# Side-chain replacements in a minibinder against a DUF1127 protein

The target was a DUF1127 domain-containing protein from Rhodobacterales.

Target sequence: MAYANTTRIGHHGLGDRVSALVASVKLALAQRRIYRQTVRELNSLTTRELSDLGIHRSMITRIAMEAAYGL

Starting binder sequence: SAEEIIRELMELLEDAAGYLIRTGEPSNVELVRRMLRLRREAKAVGFSEEVKREAEREFEKVLRELSRKYGVSEEELRRELSRFFHIVINA

Modelled complex:
């Protein structure tokens, strides 16, 4: 394994790049899903429910961005 | 299951109380996110009236425990925590 690691760096770097790309896409899709779900769920609350939480409808996008992307 | 959702809701209420005591803030984005997940799950399960009454009893029990723990009135805690509880239970 150690020799294969060292010897293969020049020949096997493509596999590491593909893995990084897949991870990046998975992360982006997960974040987008969280964003869309958060927007949908907050919009489904009644005005009274939002008011009880201290949320105006104008805040929904900001809340969803923070939930999905960690502002 | 309804029992699991109620248990997780009580944990959310305990964490919300701790956050309120520590920071003076009634909520944050993470607490809201956890509430929304539980609301989604409760909606999918569909709570019977019996389950809702059980949840109300658990809520009152948690309010008494938190009041003792933090030295804050049950009435104040109920006011601050009811927003989370009712949104989930009545989903």
């Amino acid at each position: 394994m150690a020799y294969a690691n060292t010897t293969r760096i020049g020949h096997h770097g493509l596999g590491d790049r593909v893995s990084a790309l897949v991870a990046s896409v998975k992360l982006a899709l997960a974040q987008r899903r969280i964003y869309r779900q958060t927007v949908r769920e907050l919009n489904s609350l009644t005005t009274r429910e939002l008011s009880d939480l201290g949320i105006h409808r104008s805040m929904i996008t900001r809340i969803a961005m923070e939930a999905a992307y960690g502002l | 299951s309804a029992e699991e959702i109620i248990r997780e809701l009580m944990e959310l209420l305990e964490d919300a109380a701790g956050y309120l005591i520590r920071t003076g803030e009634p909520s944050n984005v993470e607490l809201v996110r956890r509430m929304l997940r539980l609301r989604r799950e409760a909606k999918a399960v569909g709570f019977s009236e019996e389950v809702k009454r059980e949840a109300e009893r658990e809520f009152e029990k948690v309010l008494r425990e938190l009041s003792r723990k933090y030295g804050v009135s049950e009435e104040e805690l109920r006011r601050e925590l009811s927003r989370f509880f009712h949104i989930v239970i009545n989903a």

Every structure and every effect on binding described here was computed, not measured.

## Binder helix 2 and its surroundings

The first round made the replacement V29->D in binder helix 2, where the valine lay against target E66 and A67. It would seem that V29->D left predicted affinity lower than that of the parent sequence, meaning the best design so far, and the valine stayed. No reliable bound arrangement emerged, but a carboxylate here would probably be repelled by target E66 and make a poor partner for the methyl group of A67.

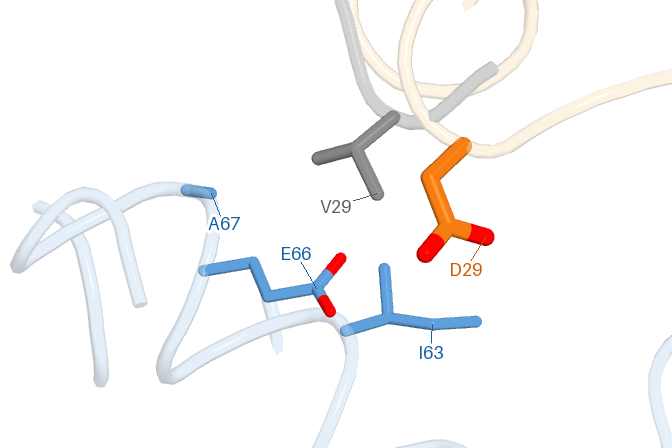
Binder V29->D beside target I63, E66 and A67, with the old side chain in gray, the new one in orange and target residues in blue. These views use one predicted model apiece and draw its polar contacts as dashes; the text goes by what most predictions agree on, which may be fewer bonds.

Round 2 tried L36->G, at a helix 2 leucine that rested on target E41 and L42. When it came to this replacement, predicted binding got far worse, and the leucine was kept. The complex could not be modelled with confidence. Glycine offers no side chain to bury and tends to loosen a helix, and either effect could have contributed.

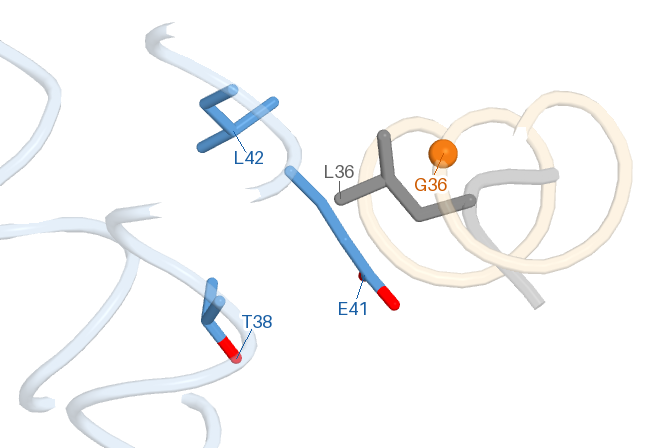
Binder L36->G with target T38, E41 and L42.

Round 3 brought N28->H, at a binder loop residue with no consistent target contact. Predicted affinity: about the same. The histidine found no lasting partner either, which presumably explained the indifference, and it was not carried forward.

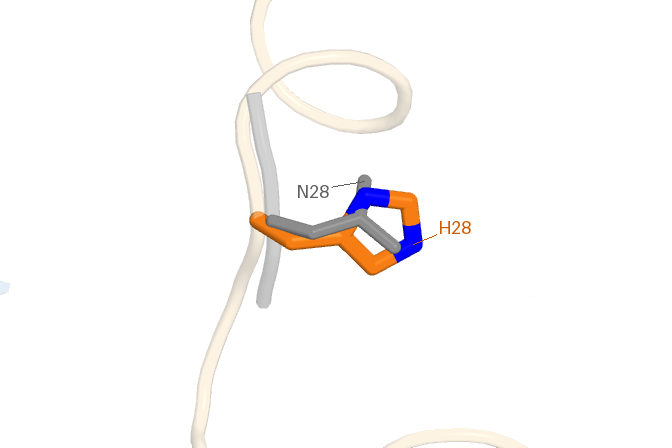
Binder N28->H, with no target residue near enough to draw.

In round 4, L36->P replaced the binder leucine lying against target E41 and L42. It was evaluated for its effect on binding, and the computed call was unfavorable, so the parent sequence stood. There was no trustworthy pose to inspect. Proline lacks the amide hydrogen that a helix uses for backbone bonding, and, like glycine, it probably could not fill the space left by leucine.

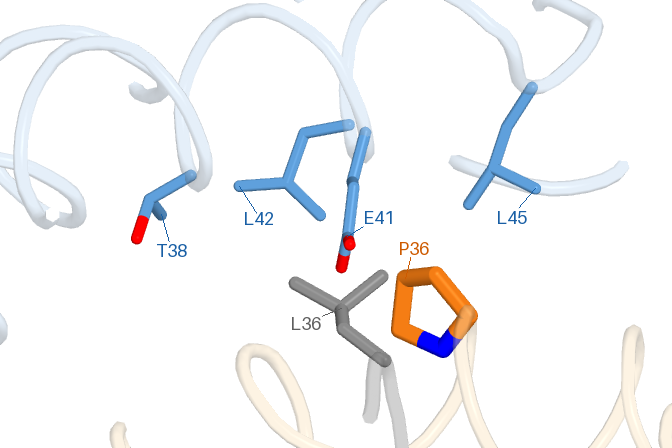
Binder L36->P with target T38, E41, L42 and L45.

Round 5 moved to binder helix 3 with S67->D, where the serine had no stable contact with the target. The mutant was expected to bind about as avidly as the parent sequence, and it was set aside. The aspartate also made no regular contact, so its charge was probably too remote to matter.

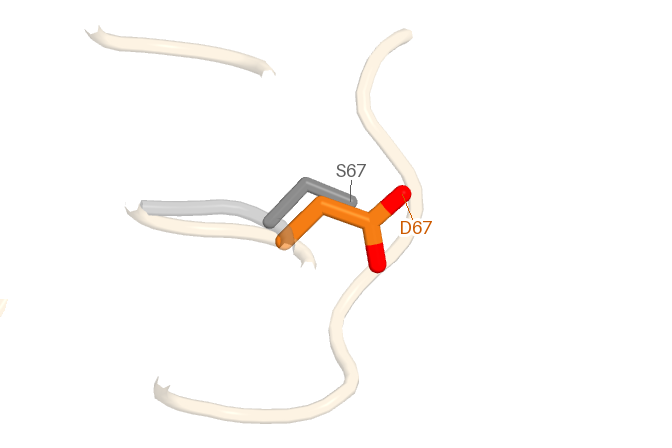
Binder S67->D, with no target residue within drawing range.

Round 6 made R39->V in binder helix 2. The arginine had hydrogen-bonded to target S44 and leaned on L45. It would seem that the replacement left modelled affinity lower, and the arginine was retained. The variant could not be placed on the target with any certainty. Valine is short and has no side-chain donor, so it likely gave up both the reach and the hydrogen bond.

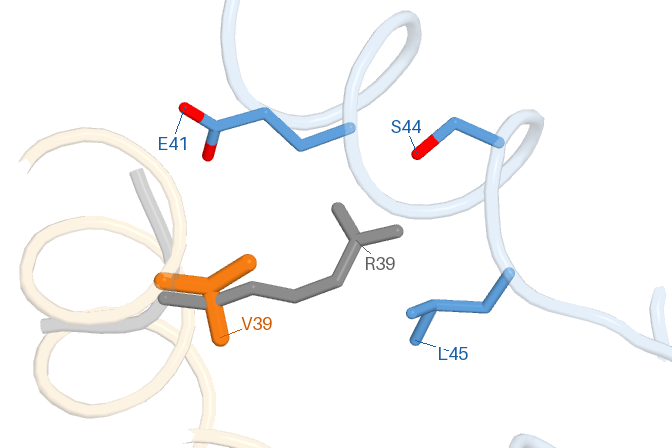
Binder R39->V with target E41, S44 and L45.

## Where helices 2 and 4 meet the target

Round 7 tried F84->Y in binder helix 4, where the phenylalanine ring sat against target L53. Here, predicted binding got better, and Y84 became part of the parent sequence. The tyrosine still lay on target L53, and binder loop residue P26 now touched that leucine too. No hydrogen bond from the new hydroxyl to the target appeared, so the gain may have come from a snugger enclosure of L53.

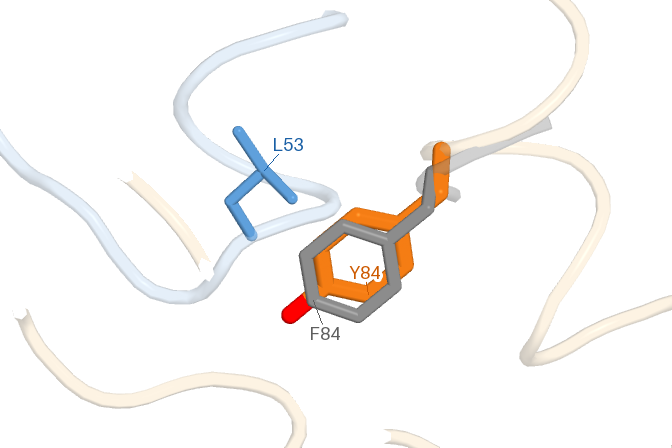
Binder F84->Y with target L53.

Round 8 repeated L36->G, now with Y84 in place and the binder leucine still resting on target E41 and L42. Predicted affinity: much worsened. Once more the modelling gave no dependable complex, and the leucine stayed. The tyrosine in helix 4 apparently could not make up for what glycine took from helix 2.

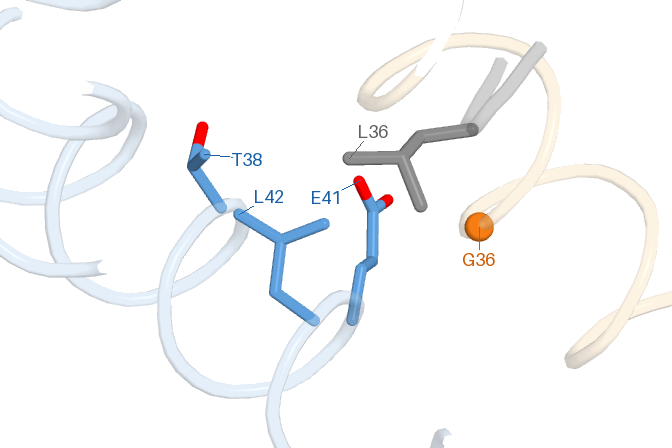
Binder L36->G shown against target T38, E41 and L42.

Round 9 made R33->Q, at a helix 2 arginine that only grazed target A67. The replacement was assessed for binding, and the predicted verdict was favorable, so Q33 joined Y84 in the parent sequence. The glutamine settled against target A67 and formed a hydrogen bond to T38. A shorter, neutral amide plausibly suited this spot because it could meet the threonine hydroxyl while staying close to the alanine.

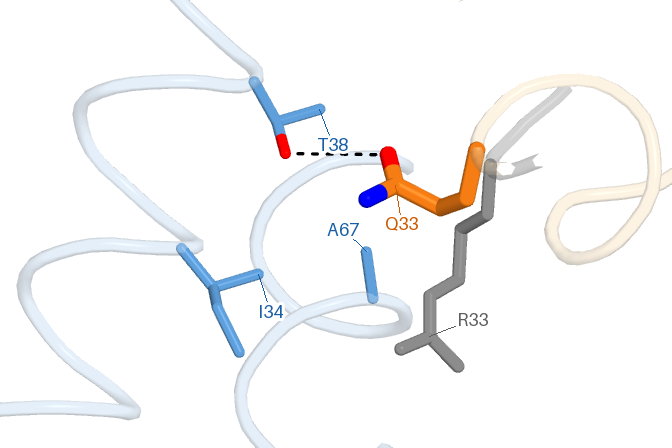
Binder R33->Q with target I34, T38 and A67.

In round 10, V29->I added one carbon to the binder side chain that touched target E66 and A67. The mutant was predicted to bind less avidly than the parent sequence and was dropped. Isoleucine kept the contact with target E66 but not A67, and the hydrogen bond from binder Q33 to target T38 disappeared. Binder positions 29 and 33 lie one helical turn apart, so the extra bulk may have nudged both out of place. Together with the aspartate result, this suggested a site suited to a small nonpolar side chain.

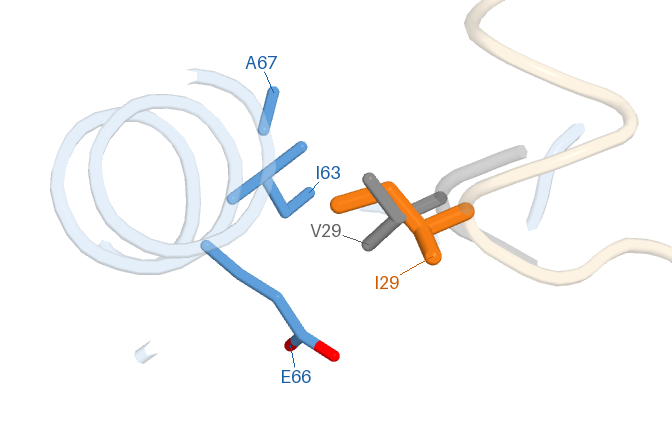
Binder V29->I with target I63, E66 and A67.

## The patches around target L53 and A67

Round 11 tried R83->A in binder helix 4. The arginine had hydrogen-bonded to the backbone of target D52 and lain across D52 and L53. It would seem that R83->A left computed affinity far higher, and it was carried forward with Q33 and Y84. Alanine still touched both target residues, without the hydrogen bond. Meanwhile, target L45 gained a contact with binder I87 and lost one with binder R39. Perhaps removing a long, flexible side chain let helix 4 seat more comfortably, although the contacts alone did not explain so large a gain.

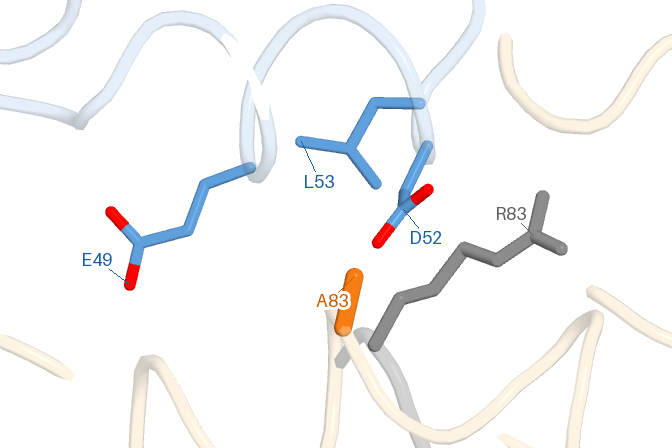
Binder R83->A with target E49, D52 and L53.

Round 12 made Q33->I, at the binder glutamine that bonded to target T38 and rested on A67. As for this replacement, modelled binding got worse, and the glutamine remained. Isoleucine touched target E66 and A67, and binder V32 picked up target I55. However, the bond to T38 was gone, binder V29 lost target A67, and binder L36 lost target E41. A branched, nonpolar residue probably shifted the helix while offering the threonine no polar partner. Of the three residues seen at this position, only glutamine made that bond.

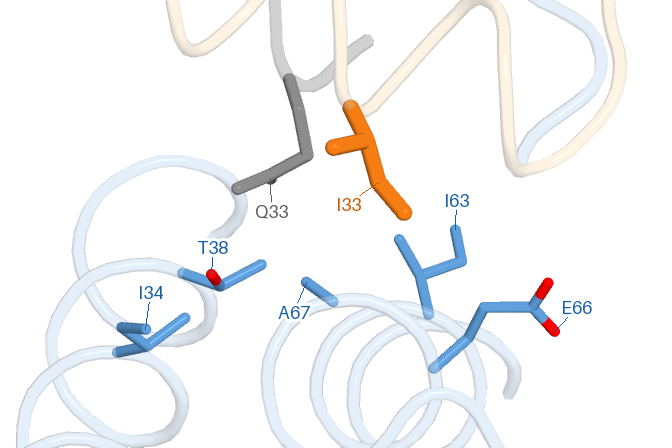
Binder Q33->I with target I34, T38, I63, E66 and A67.

Round 13 brought M35->L, at a helix 2 methionine lying against target L53. Predicted affinity: roughly maintained, with the parent sequence left as it was. Leucine held the same contact and binder R39 regained target L45, but binder Q33 lost its bond to target T38 and binder A83 came away from L53. These changes may have offset one another, with either hydrophobic residue able to cover the target leucine.

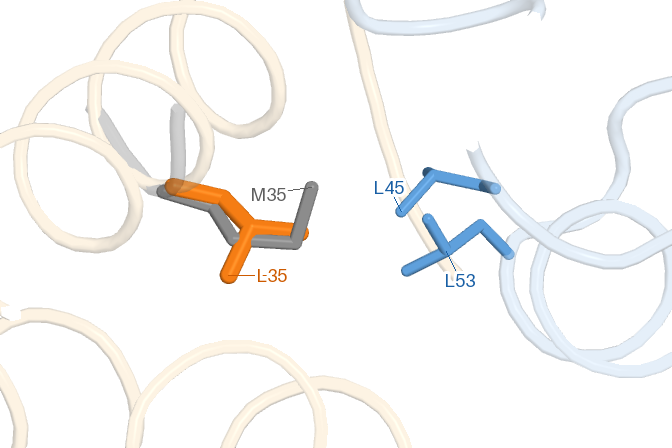
Binder M35->L with target L45 and L53.

## The helix ends and the loop before helix 2

Round 14 tried I87->Y toward the end of binder helix 4, where isoleucine was in contact with target L45 and E49. On evaluation, the computed call on binding was strongly unfavorable, and the isoleucine was kept. Tyrosine still touched target L45 and made hydrogen bonds to S44 and the backbone of E41. Along helix 2, though, binder R39 lost its bond to target S44, binder Q33 its bond to target T38, and binder V29 its contact with target A67. The large ring likely intruded on the site used by R39 and displaced helix 2, costing more than its new bonds returned.

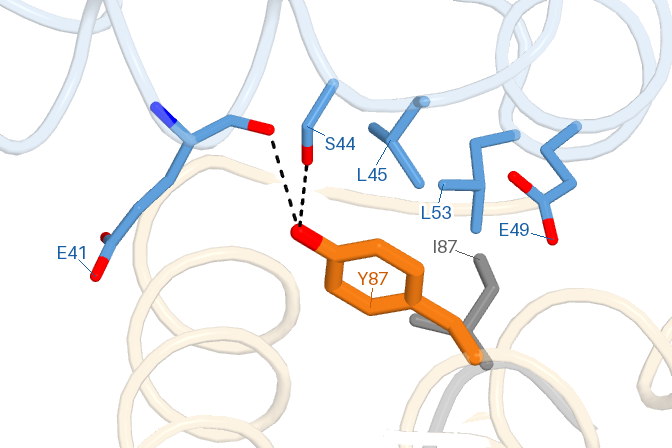
Binder I87->Y with target E41, S44, L45, E49 and L53.

In round 15, E41->M changed the binder's own E41, a helix 2 residue with no persistent target contact. The mutant was expected to bind much as the parent sequence did, and it was not adopted. Methionine did not engage the target either, presumably because this position faced away from the interface.

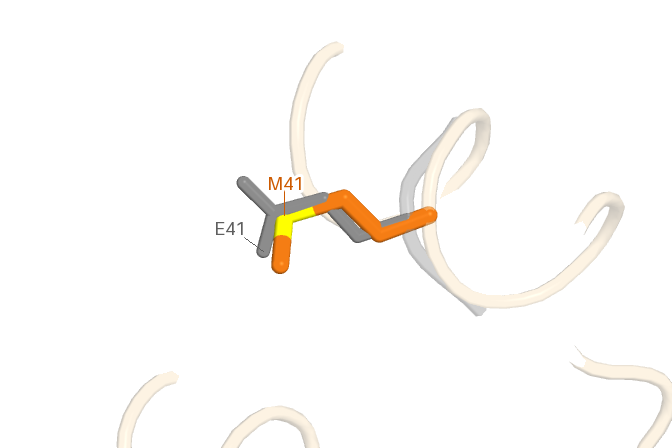
Binder E41->M, with no target residue close enough to show.

Round 16 made P26->Q, at the binder loop proline that touched target L53. It would seem that the replacement left predicted affinity about where it was, so the proline stayed. Glutamine also lay against target L53, and binder I87 gained a contact with that leucine. This loop contact apparently did not depend on the proline ring.

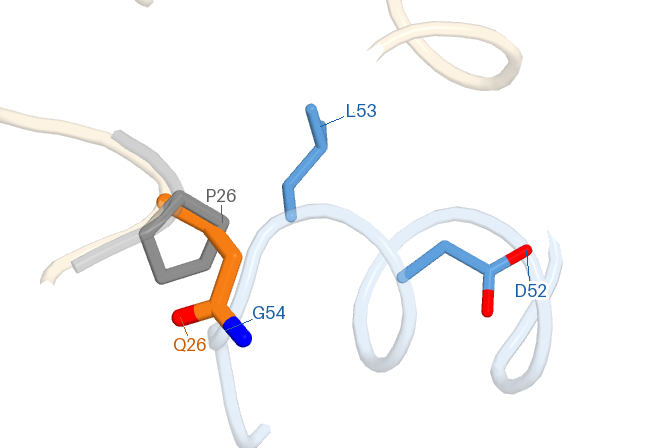
Binder P26->Q with target D52, L53 and G54.

## The interface as a whole

The best design overall carried R33->Q, R83->A and F84->Y. It was predicted to bind far better than the starting sequence, and its interface was modelled with confidence.

Final binder sequence: SAEEIIRELMELLEDAAGYLIRTGEPSNVELVQRMLRLRREAKAVGFSEEVKREAEREFEKVLRELSRKYGVSEEELRRELSAYFHIVINA

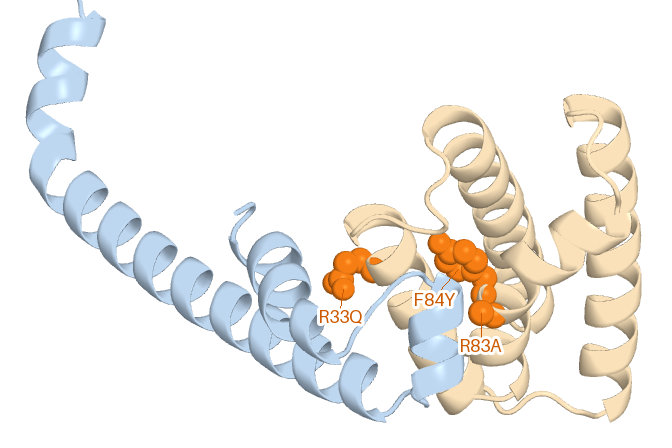
The whole final complex, with the target in pale blue, the binder in pale orange and the side chains that differ from the start as orange spheres.

The predictions favored an interface carried by binder helices 2 and 4. On helix 2, they preferred a compact valine at 29 against target I63, E66 and A67, and a glutamine at 33 bonding to target T38. Further along, they favored leucine at 36 on target E41 and L42, and a long hydrogen-bond donor, arginine, at 39 for target S44. Binder R40 added a salt bridge to target E41, although no replacement tested its worth.

They also favored surrounding target L53 with nonpolar surface: methionine or leucine at binder position 35, a small alanine at 83 and a tyrosine ring at 84. The binder loop completed that cover, with proline or glutamine at 26 and the untested S27 bonding to the backbone of target L53. At binder position 87, a medium-sized aliphatic side chain suited target L45 and E49.

The choices to avoid in the binder, by these predictions, were glycine or proline at 36, negative charge or extra bulk at 29, branched nonpolar residues at 33 and 39, arginine at 33 or 83, and a large aromatic ring at 87. Replacements at the noncontacting positions 28, 41 and 67 made little difference. Hydrogen bonds alone were a poor guide, since one was shed in a large predicted gain and others were formed in a large predicted loss. The predictions seemed to favor side chains that let both helices sit on the target together.